# A helical minibinder against a Burkholderiaceae lipase chaperone

The starting design is a 67-residue minibinder whose three helices lie against a largely helical surface of a lipase chaperone from Burkholderiaceae.

Target sequence, possibly one domain of the protein: MAVTENHELIVNSALLDLINFFLLGQQDGDRADQLKAYLKANLPSPANSEAVRIVGRYQAYMKAHDDLLAAQNLGDATDASTVDIDRIAIWRQQRDRLRQSMLGAQVVQAWYQNDDAQLDQVIGEWRQRAEDDQASSSSAPESRYPVPHWLDKRDEEHHRRYMLEVLEKAVTSYDRLGREGRQRAE

Starting design: SLSIRDVIIKLFILLDRVESENPIKIFEEVMKLKKEKFSKDNKEIVLKLAKIVFQKLLRRAKWIINQ

A model of the two together, with the target as the first chain:
């Protein structure tokens, strides 16, 4: 966790990573209280109050985000191809508005800007492909569909095993750190 | 089997939840979605989204392991 020389919180992805460690998909009050206590113990004032406030706003955002997903009704649509592209864009726009209003521009930029840029590129490529299909272009260069090298099928089993090994180690580390934190709070 | 629309929507939802969900659960769901059979064009989009999820999972797993 980074702070300025005046002990002000530097908002970056490290805070999001810490929140995810403590909550791990569990938004019960005990885990949130442990996180807030950790922030108060490990950050100076005013950074500790700033971080605790952001945690509260993130919890409210995650609840509102769940409500947004439910309201999107991922059920049937009569024009699936058009709905797929436009519906994803509309949902992302509504989600971005929710993030700005609940988390604020500083947090949103620090946590989501790079990930959103990658996803916008993928959506743009999807729309370009749909436009080319409608135009019935006689040109269909293979360069439009480059398969990324890391997705080669002959390496797929190796990548799967690597990912599982790393993720299982991370889950074991979660369990160890959670037990150590609980013992210290007793 | 799932439609391309369903797979893409599910991948976008997983991307929004990767920071708060169990990383092994997310990984297993993405592998299931990645195995769906589609045309070359649709498969390319699915594979790009899956790669972004895997990159986010790895970044966070490395952070946790180093604590």
């Amino acid at each position: 966790m980074a702070v300025t020389e005046n002990h002000e919180l530097i908002v970056n992805s490290a805070l999001l990573d810490l929140i995810n460690f403590f909550l791990l998909g569990q938004q019960d009050g005990d885990r949130a209280d442990q996180l807030k206590a950790y922030l108060k113990a490990n950050l100076p004032s005013p950074a500790n109050s700033e971080a605790v406030r952001i945690v509260g706003r993130y919890q409210a955002y995650m609840k509102a985000h769940d409500d947004l997903l439910a309201a999107q009704n991922l059920g049937d649509a009569t024009d699936a191809s058009t709905v797929d592209i436009d519906r994803i864009a509309i949902w992302r726009q509504q989600r971005d508005r929710l993030r700005q209003s609940m988390l604020g521009a500083q947090v949103v930029q620090a946590w989501y800007q790079n990930d959103d840029a990658q996803l916008d590129q993928v959506i743009g490529e999807w729309r370009q492909r749909a436009e080319d299909d409608q135009a019935s272009s006689s040109s269909a260069p293979e360069s439009r569909y480059p398969v990324p090298h890391w997705l080669d099928k002959r390496d797929e089993e190796h990548h799967r095993r690597y990912m599982l090994e790393v993720l299982e180690k991370a889950v074991t580390s979660y369990d160890r750190l959670g037990r150590e934190g609980r013992q210290r709070a007793e | 089997s799932l439609s391309i629309r369903d797979v893409i929507i599910k991948l976008f939802i997983l991307l929004d939840r990767v920071e708060s969900e169990n990383p092994i659960k997310i990984f297993e769901e993405v592998m299931k979605l990645k195995k769906e059979k589609f045309s070359k064009d649709n498969k390319e989009i699915v594979l790009k989204l899956a790669k972004i999820v895997f990159q986010k999972l790895l970044r966070r797993a490395k952070w946790i392991i180093n604590q």

On binder helix 1, Phe12 sits among the target's Ile88, Trp91, Arg92, Leu119 and Ile123, while Asp16 forms salt bridges with target Arg95 and Arg99. Helix 2 rests Phe27 against target Arg160, Met163, Leu164 and Leu167. Helix 3 runs from target Arg129 to Phe21 and Tyr174.

All structures here are computed, and each effect on binding is judged from a modelled interface rather than measured. Each trial mutates the best binder so far, called the parent, and is compared with it.

## Along helix 3

In trial 1, D41S is predicted to leave binding essentially unchanged. Serine keeps the aspartate's contact with target Arg129 and removes a negative charge near target Asp133, which suggests that this repulsion costs little. The starting design remains the parent.

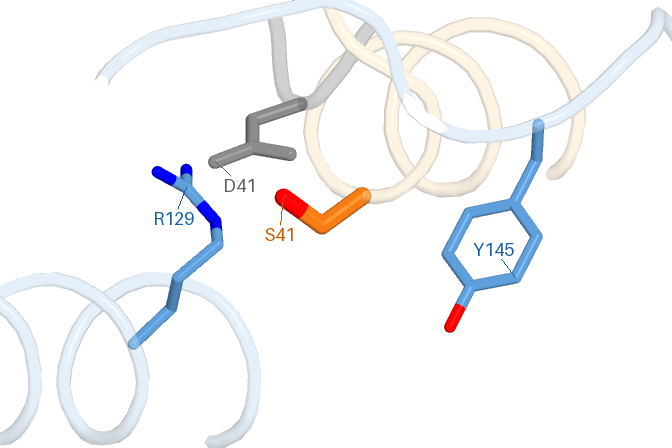
D41S near target Arg129 and Tyr145, with the old side chain gray, the new one orange and target residues blue. Only one of the repeated predictions is pictured each time, with dashes for its possible hydrogen bonds; the text follows the consensus of the predictions, so the two can differ.

Trial 2, W63F, also makes no clear difference to predicted binding. The smaller ring still lies against target Asp17 and Phe21 and now reaches Leu18, so phenylalanine appears an adequate substitute. It is not adopted.

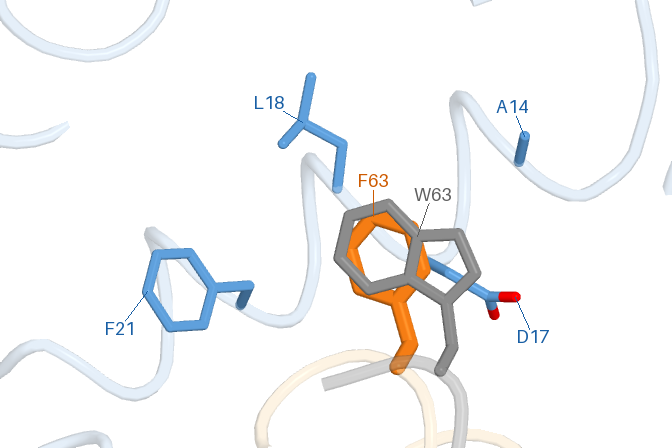
W63F beside target Asp17, Leu18 and Phe21.

Trial 3 combines I8L+W63F, and predicted binding stays level. Leu8 holds target Trp126 but loses Ile88, while Phe63 meets target Asp17 and Leu18 without Phe21. Both swaps preserve hydrophobic character, which may explain the tolerance. Neither is kept.

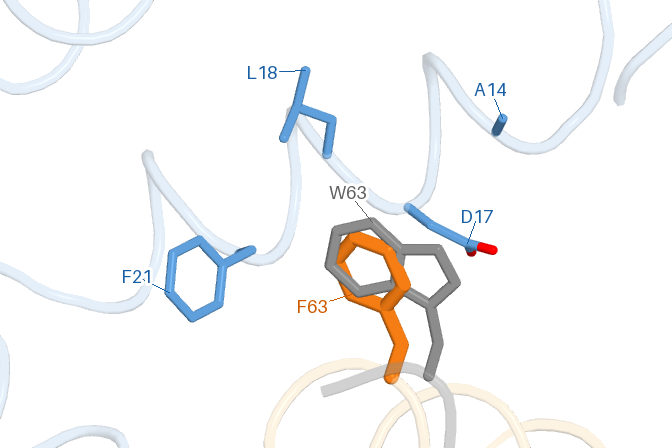
W63F in trial 3, with target Ala14, Asp17, Leu18 and Phe21.

R59H, in trial 4, is computed to be neutral for binding and is set aside. The arginine only grazes target Asp115 and the histidine only grazes target Asp17, so little seems to be at stake.

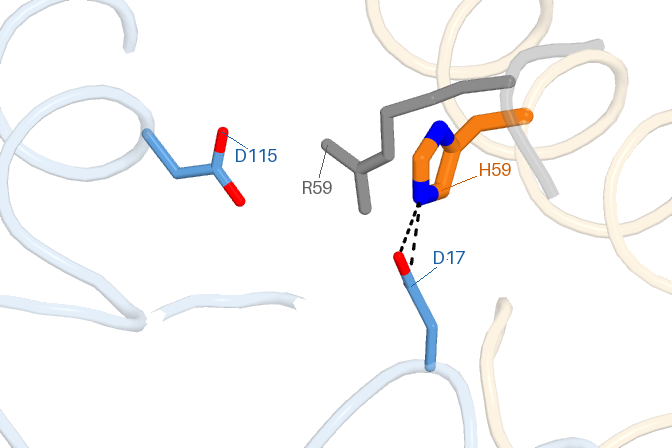
R59H with target Asp17 and Asp115.

For trial 5, E44K+L47K, binding is expected to match the parent's. Position 44 gives up target Tyr145 for a marginal contact with Arg129. Lys47 rests on target Leu151 as leucine did, plausibly through the hydrocarbon part of its side chain. The parent stands.

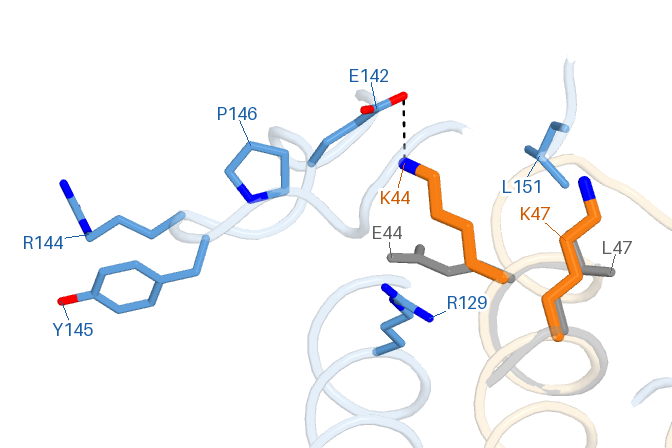
E44K+L47K among target residues including Arg129, Tyr145 and Leu151.

In trial 6, F54E is predicted to improve binding. The phenylalanine leaned on target Trp150, whereas the glutamate hydrogen-bonds to target His159 and packs against both it and Met163. A carboxylate is a good partner for histidine, and this directed bond probably suits the site better than the aromatic contact did. F54E is carried forward.

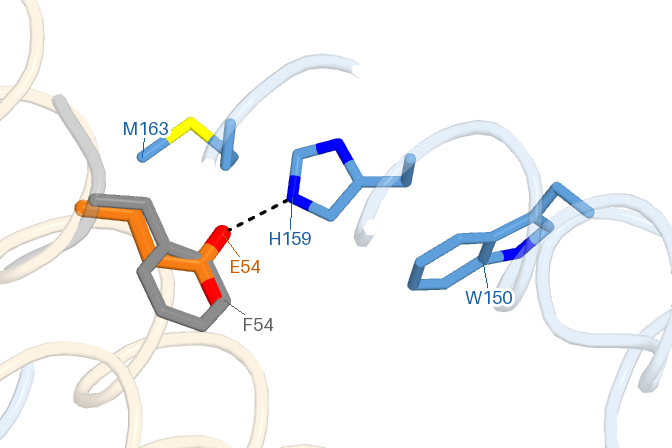
F54E with target Trp150, His159 and Met163.

## Charged side chains at the margins

Trial 7, R17K, has no appreciable effect on predicted binding and is dropped. Binder Arg17 pairs with target Asp66 in the starting model, but in this parent it merely brushes Leu69. Lysine keeps the charge and is just as loosely engaged, near target Asp76.

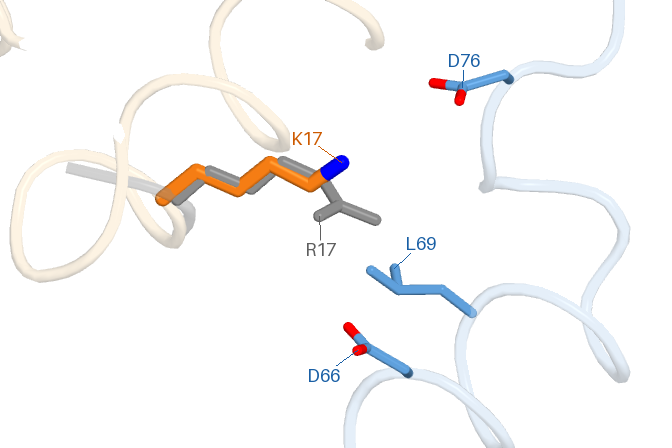
R17K near target Asp66, Leu69 and Asp76.

Trial 8 applies D41S to the F54E parent, again without shifting predicted binding. Here the aspartate has a salt bridge with target Arg129. Serine loses it, keeps the packing and hydrogen-bonds to target Glu142, perhaps an even exchange. The parent retains Asp41.

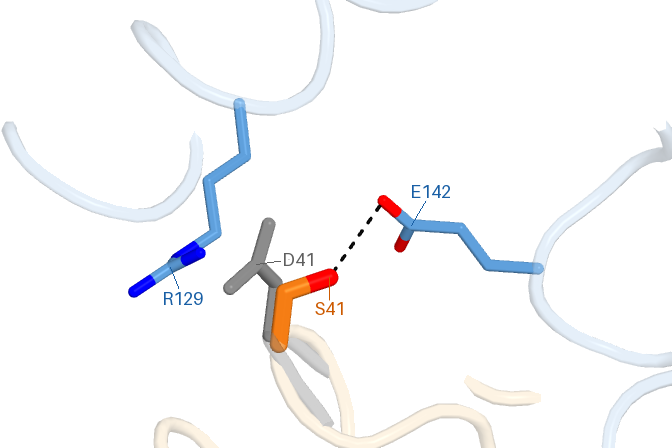
D41S with target Arg129 and Glu142.

With K37E in trial 9, modelled binding holds steady. Neither side chain at this binder loop position makes a lasting contact with the target, a likely reason why the charge reversal goes unfelt. It is not retained.

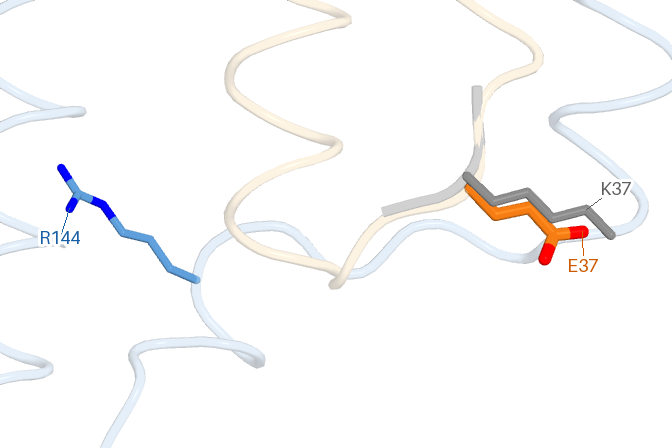
K37E and target Arg144.

## The C-terminal part of helix 3

Trial 10, R60H+A61F, is predicted to impair binding severely and is rejected. Both original residues touch the target only lightly. His60 now hydrogen-bonds to target Asp17 and Asn20, and Phe61 presses on target Leu24 and Ala170. However, binder Trp63, Ile64 and Ile65 lose their respective contacts with target Asp17, Ser173 and Lys169. A ring in place of a methyl group may lever the helix end away, although the paired change leaves the cause unassigned.

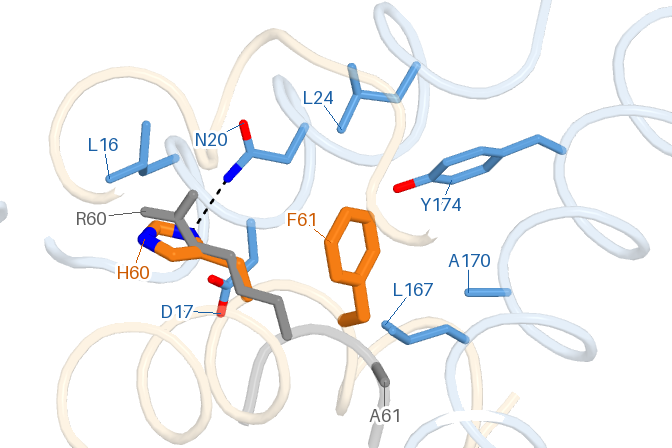
R60H+A61F among target residues including Asp17, Asn20, Leu24 and Ala170.

Trial 11 makes R60F alone, and predicted binding improves. The ring packs against target Asn20, which arginine scarcely reached. Binder Glu19 also gains a hydrogen bond to that asparagine, despite coming near the like-charged target Asp17, and binder Pro23 meets target Val171. A flat, rigid side chain may settle on this surface more readily than a flexible one. R60F joins F54E in the parent.

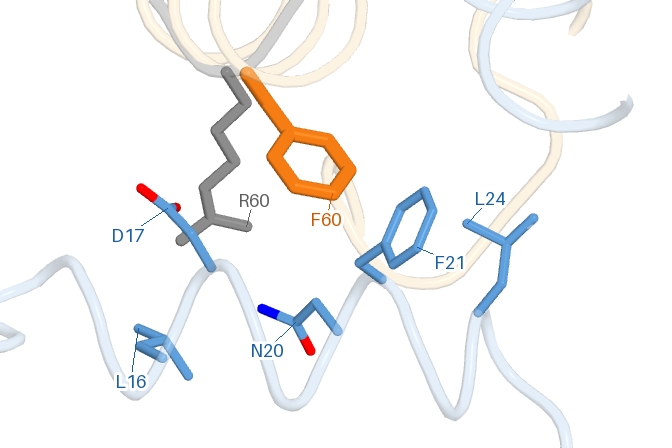
R60F with target Leu16, Asp17, Asn20, Phe21 and Leu24.

## The N-terminal ends of helices 1 and 3

R5S+D41Q, in trial 12, is expected to improve binding. Arg5 formed a salt bridge with target Asp84; Ser5 still touches that residue and hydrogen-bonds to target Arg87. This target arginine also gains a salt bridge with binder Asp6 and packing with binder Ile9. Gln41 leaves target Arg129 and only skims Trp126 and Asp133. Removing a long, positive side chain may let target Arg87 approach helix 1, but neither mutation is tested alone. Both are carried forward.

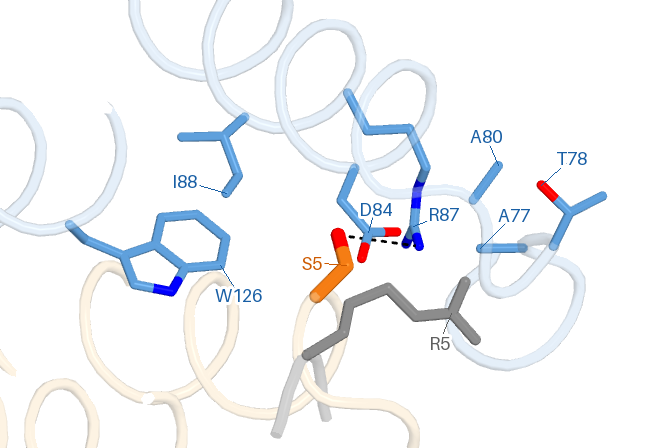
R5S among target residues including Ala77, Asp84 and Arg87.

Trial 13, I9L+Q41D, leaves predicted binding about where it was. Leu9 keeps target Leu74 and Ile88 while trading Arg87 for Val83 and Trp91. Asp41 recovers its salt bridge with target Arg129, along with its unfavorable proximity to Asp133. Gains and losses may cancel, and the parent is unchanged.

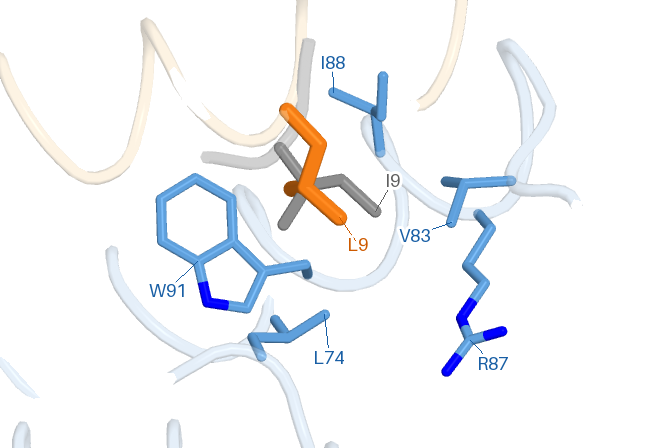
I9L with target Leu74, Val83, Arg87, Ile88 and Trp91.

## Around target Asn20, Phe21 and Leu167

In trial 14, W63N is predicted to impair binding. Tryptophan covered target Asp17 and Phe21, but asparagine hardly reaches the former and loses the latter. Since phenylalanine was tolerated in an earlier parent, the site seems to need a sizeable nonpolar face more than tryptophan specifically. Trp63 stays in the binder.

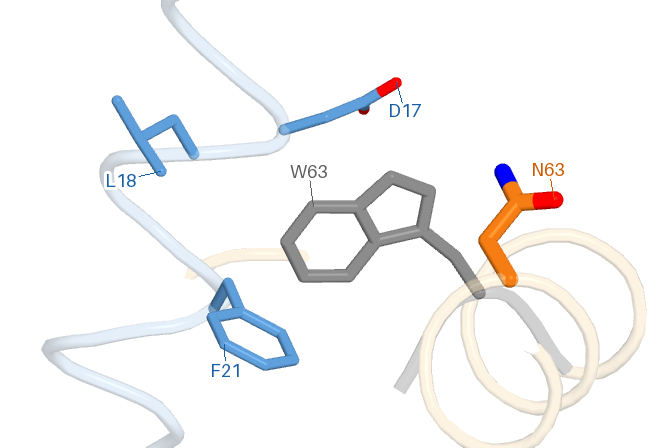
W63N beside target Asp17, Leu18 and Phe21.

Weaker binding is also predicted for trial 15, E19D+I24K, which is discarded. The shorter Asp19 hydrogen-bonds to target Asn20 only through backbone and remains near target Asp17. Lys24 forms a salt bridge with target Glu168 but loses isoleucine's packing on Leu167 and Glu168. An ion pair may be poor compensation for hydrophobic contact, though either mutation could be responsible.

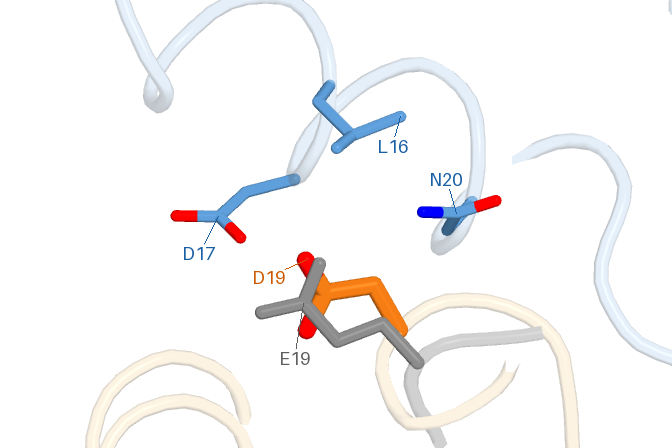
E19D with target Leu16, Asp17 and Asn20.

Trial 16, L57W, is computed to impair binding greatly and is not kept. Tryptophan preserves leucine's contact with target Leu167 and adds Met163, yet binder Pro23 and Ile24 lose target Val171 and Glu168, respectively. The bulky indole may crowd the surface that helices 2 and 3 share.

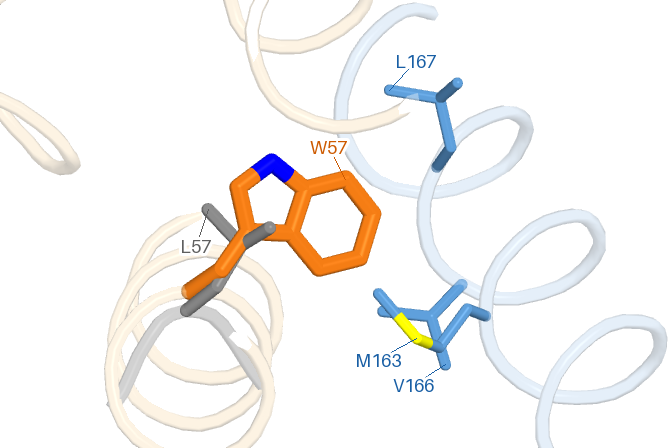
L57W with target Met163, Val166 and Leu167.

## The interface as a whole

The best design of the series comes from trial 12 and carries R5S+D41Q+F54E+R60F. It is predicted to bind far better than the start, and its interface is modelled with confidence.

Final design: SLSISDVIIKLFILLDRVESENPIKIFEEVMKLKKEKFSKQNKEIVLKLAKIVEQKLLRFAKWIINQ

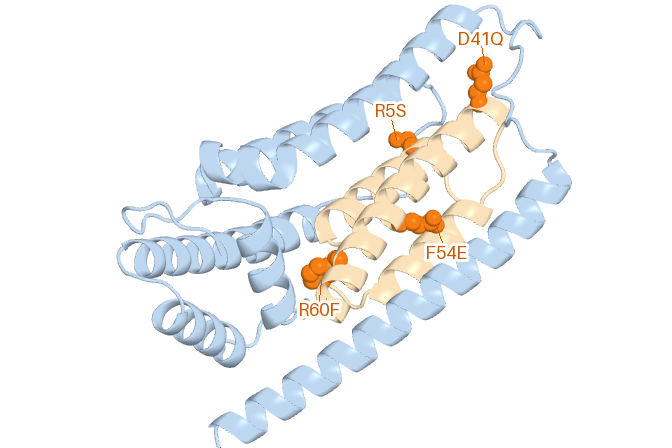
The final complex, with the target pale blue, the binder pale orange and side chains that differ from the start as orange spheres.

The predictions favor a binder that combines hydrophobic packing with well-placed polar partners. In the models, binder Phe12 lies against the patch around target Trp91, Phe27 and Leu58 cover the helix bearing target Met163, and Asp16 pairs with target Arg95 and Arg99. These binder positions are never varied, so their importance is inferred from contacts alone.

Among the varied positions, the predictions favor glutamate at 54 facing target His159, phenylalanine at 60 over target Asn20, an aromatic ring at 63 and the moderate bulk of leucine at 57. They also prefer Ser5 and Gln41, introduced together, and keeping Glu19 with Ile24. Swaps at loosely engaged positions such as 37 offer little. The changes to avoid are a small polar residue at 63, tryptophan at 57, and the pairs R60H+A61F and E19D+I24K. On this target, a larger side chain appears to help only where its neighbours can keep their own contacts.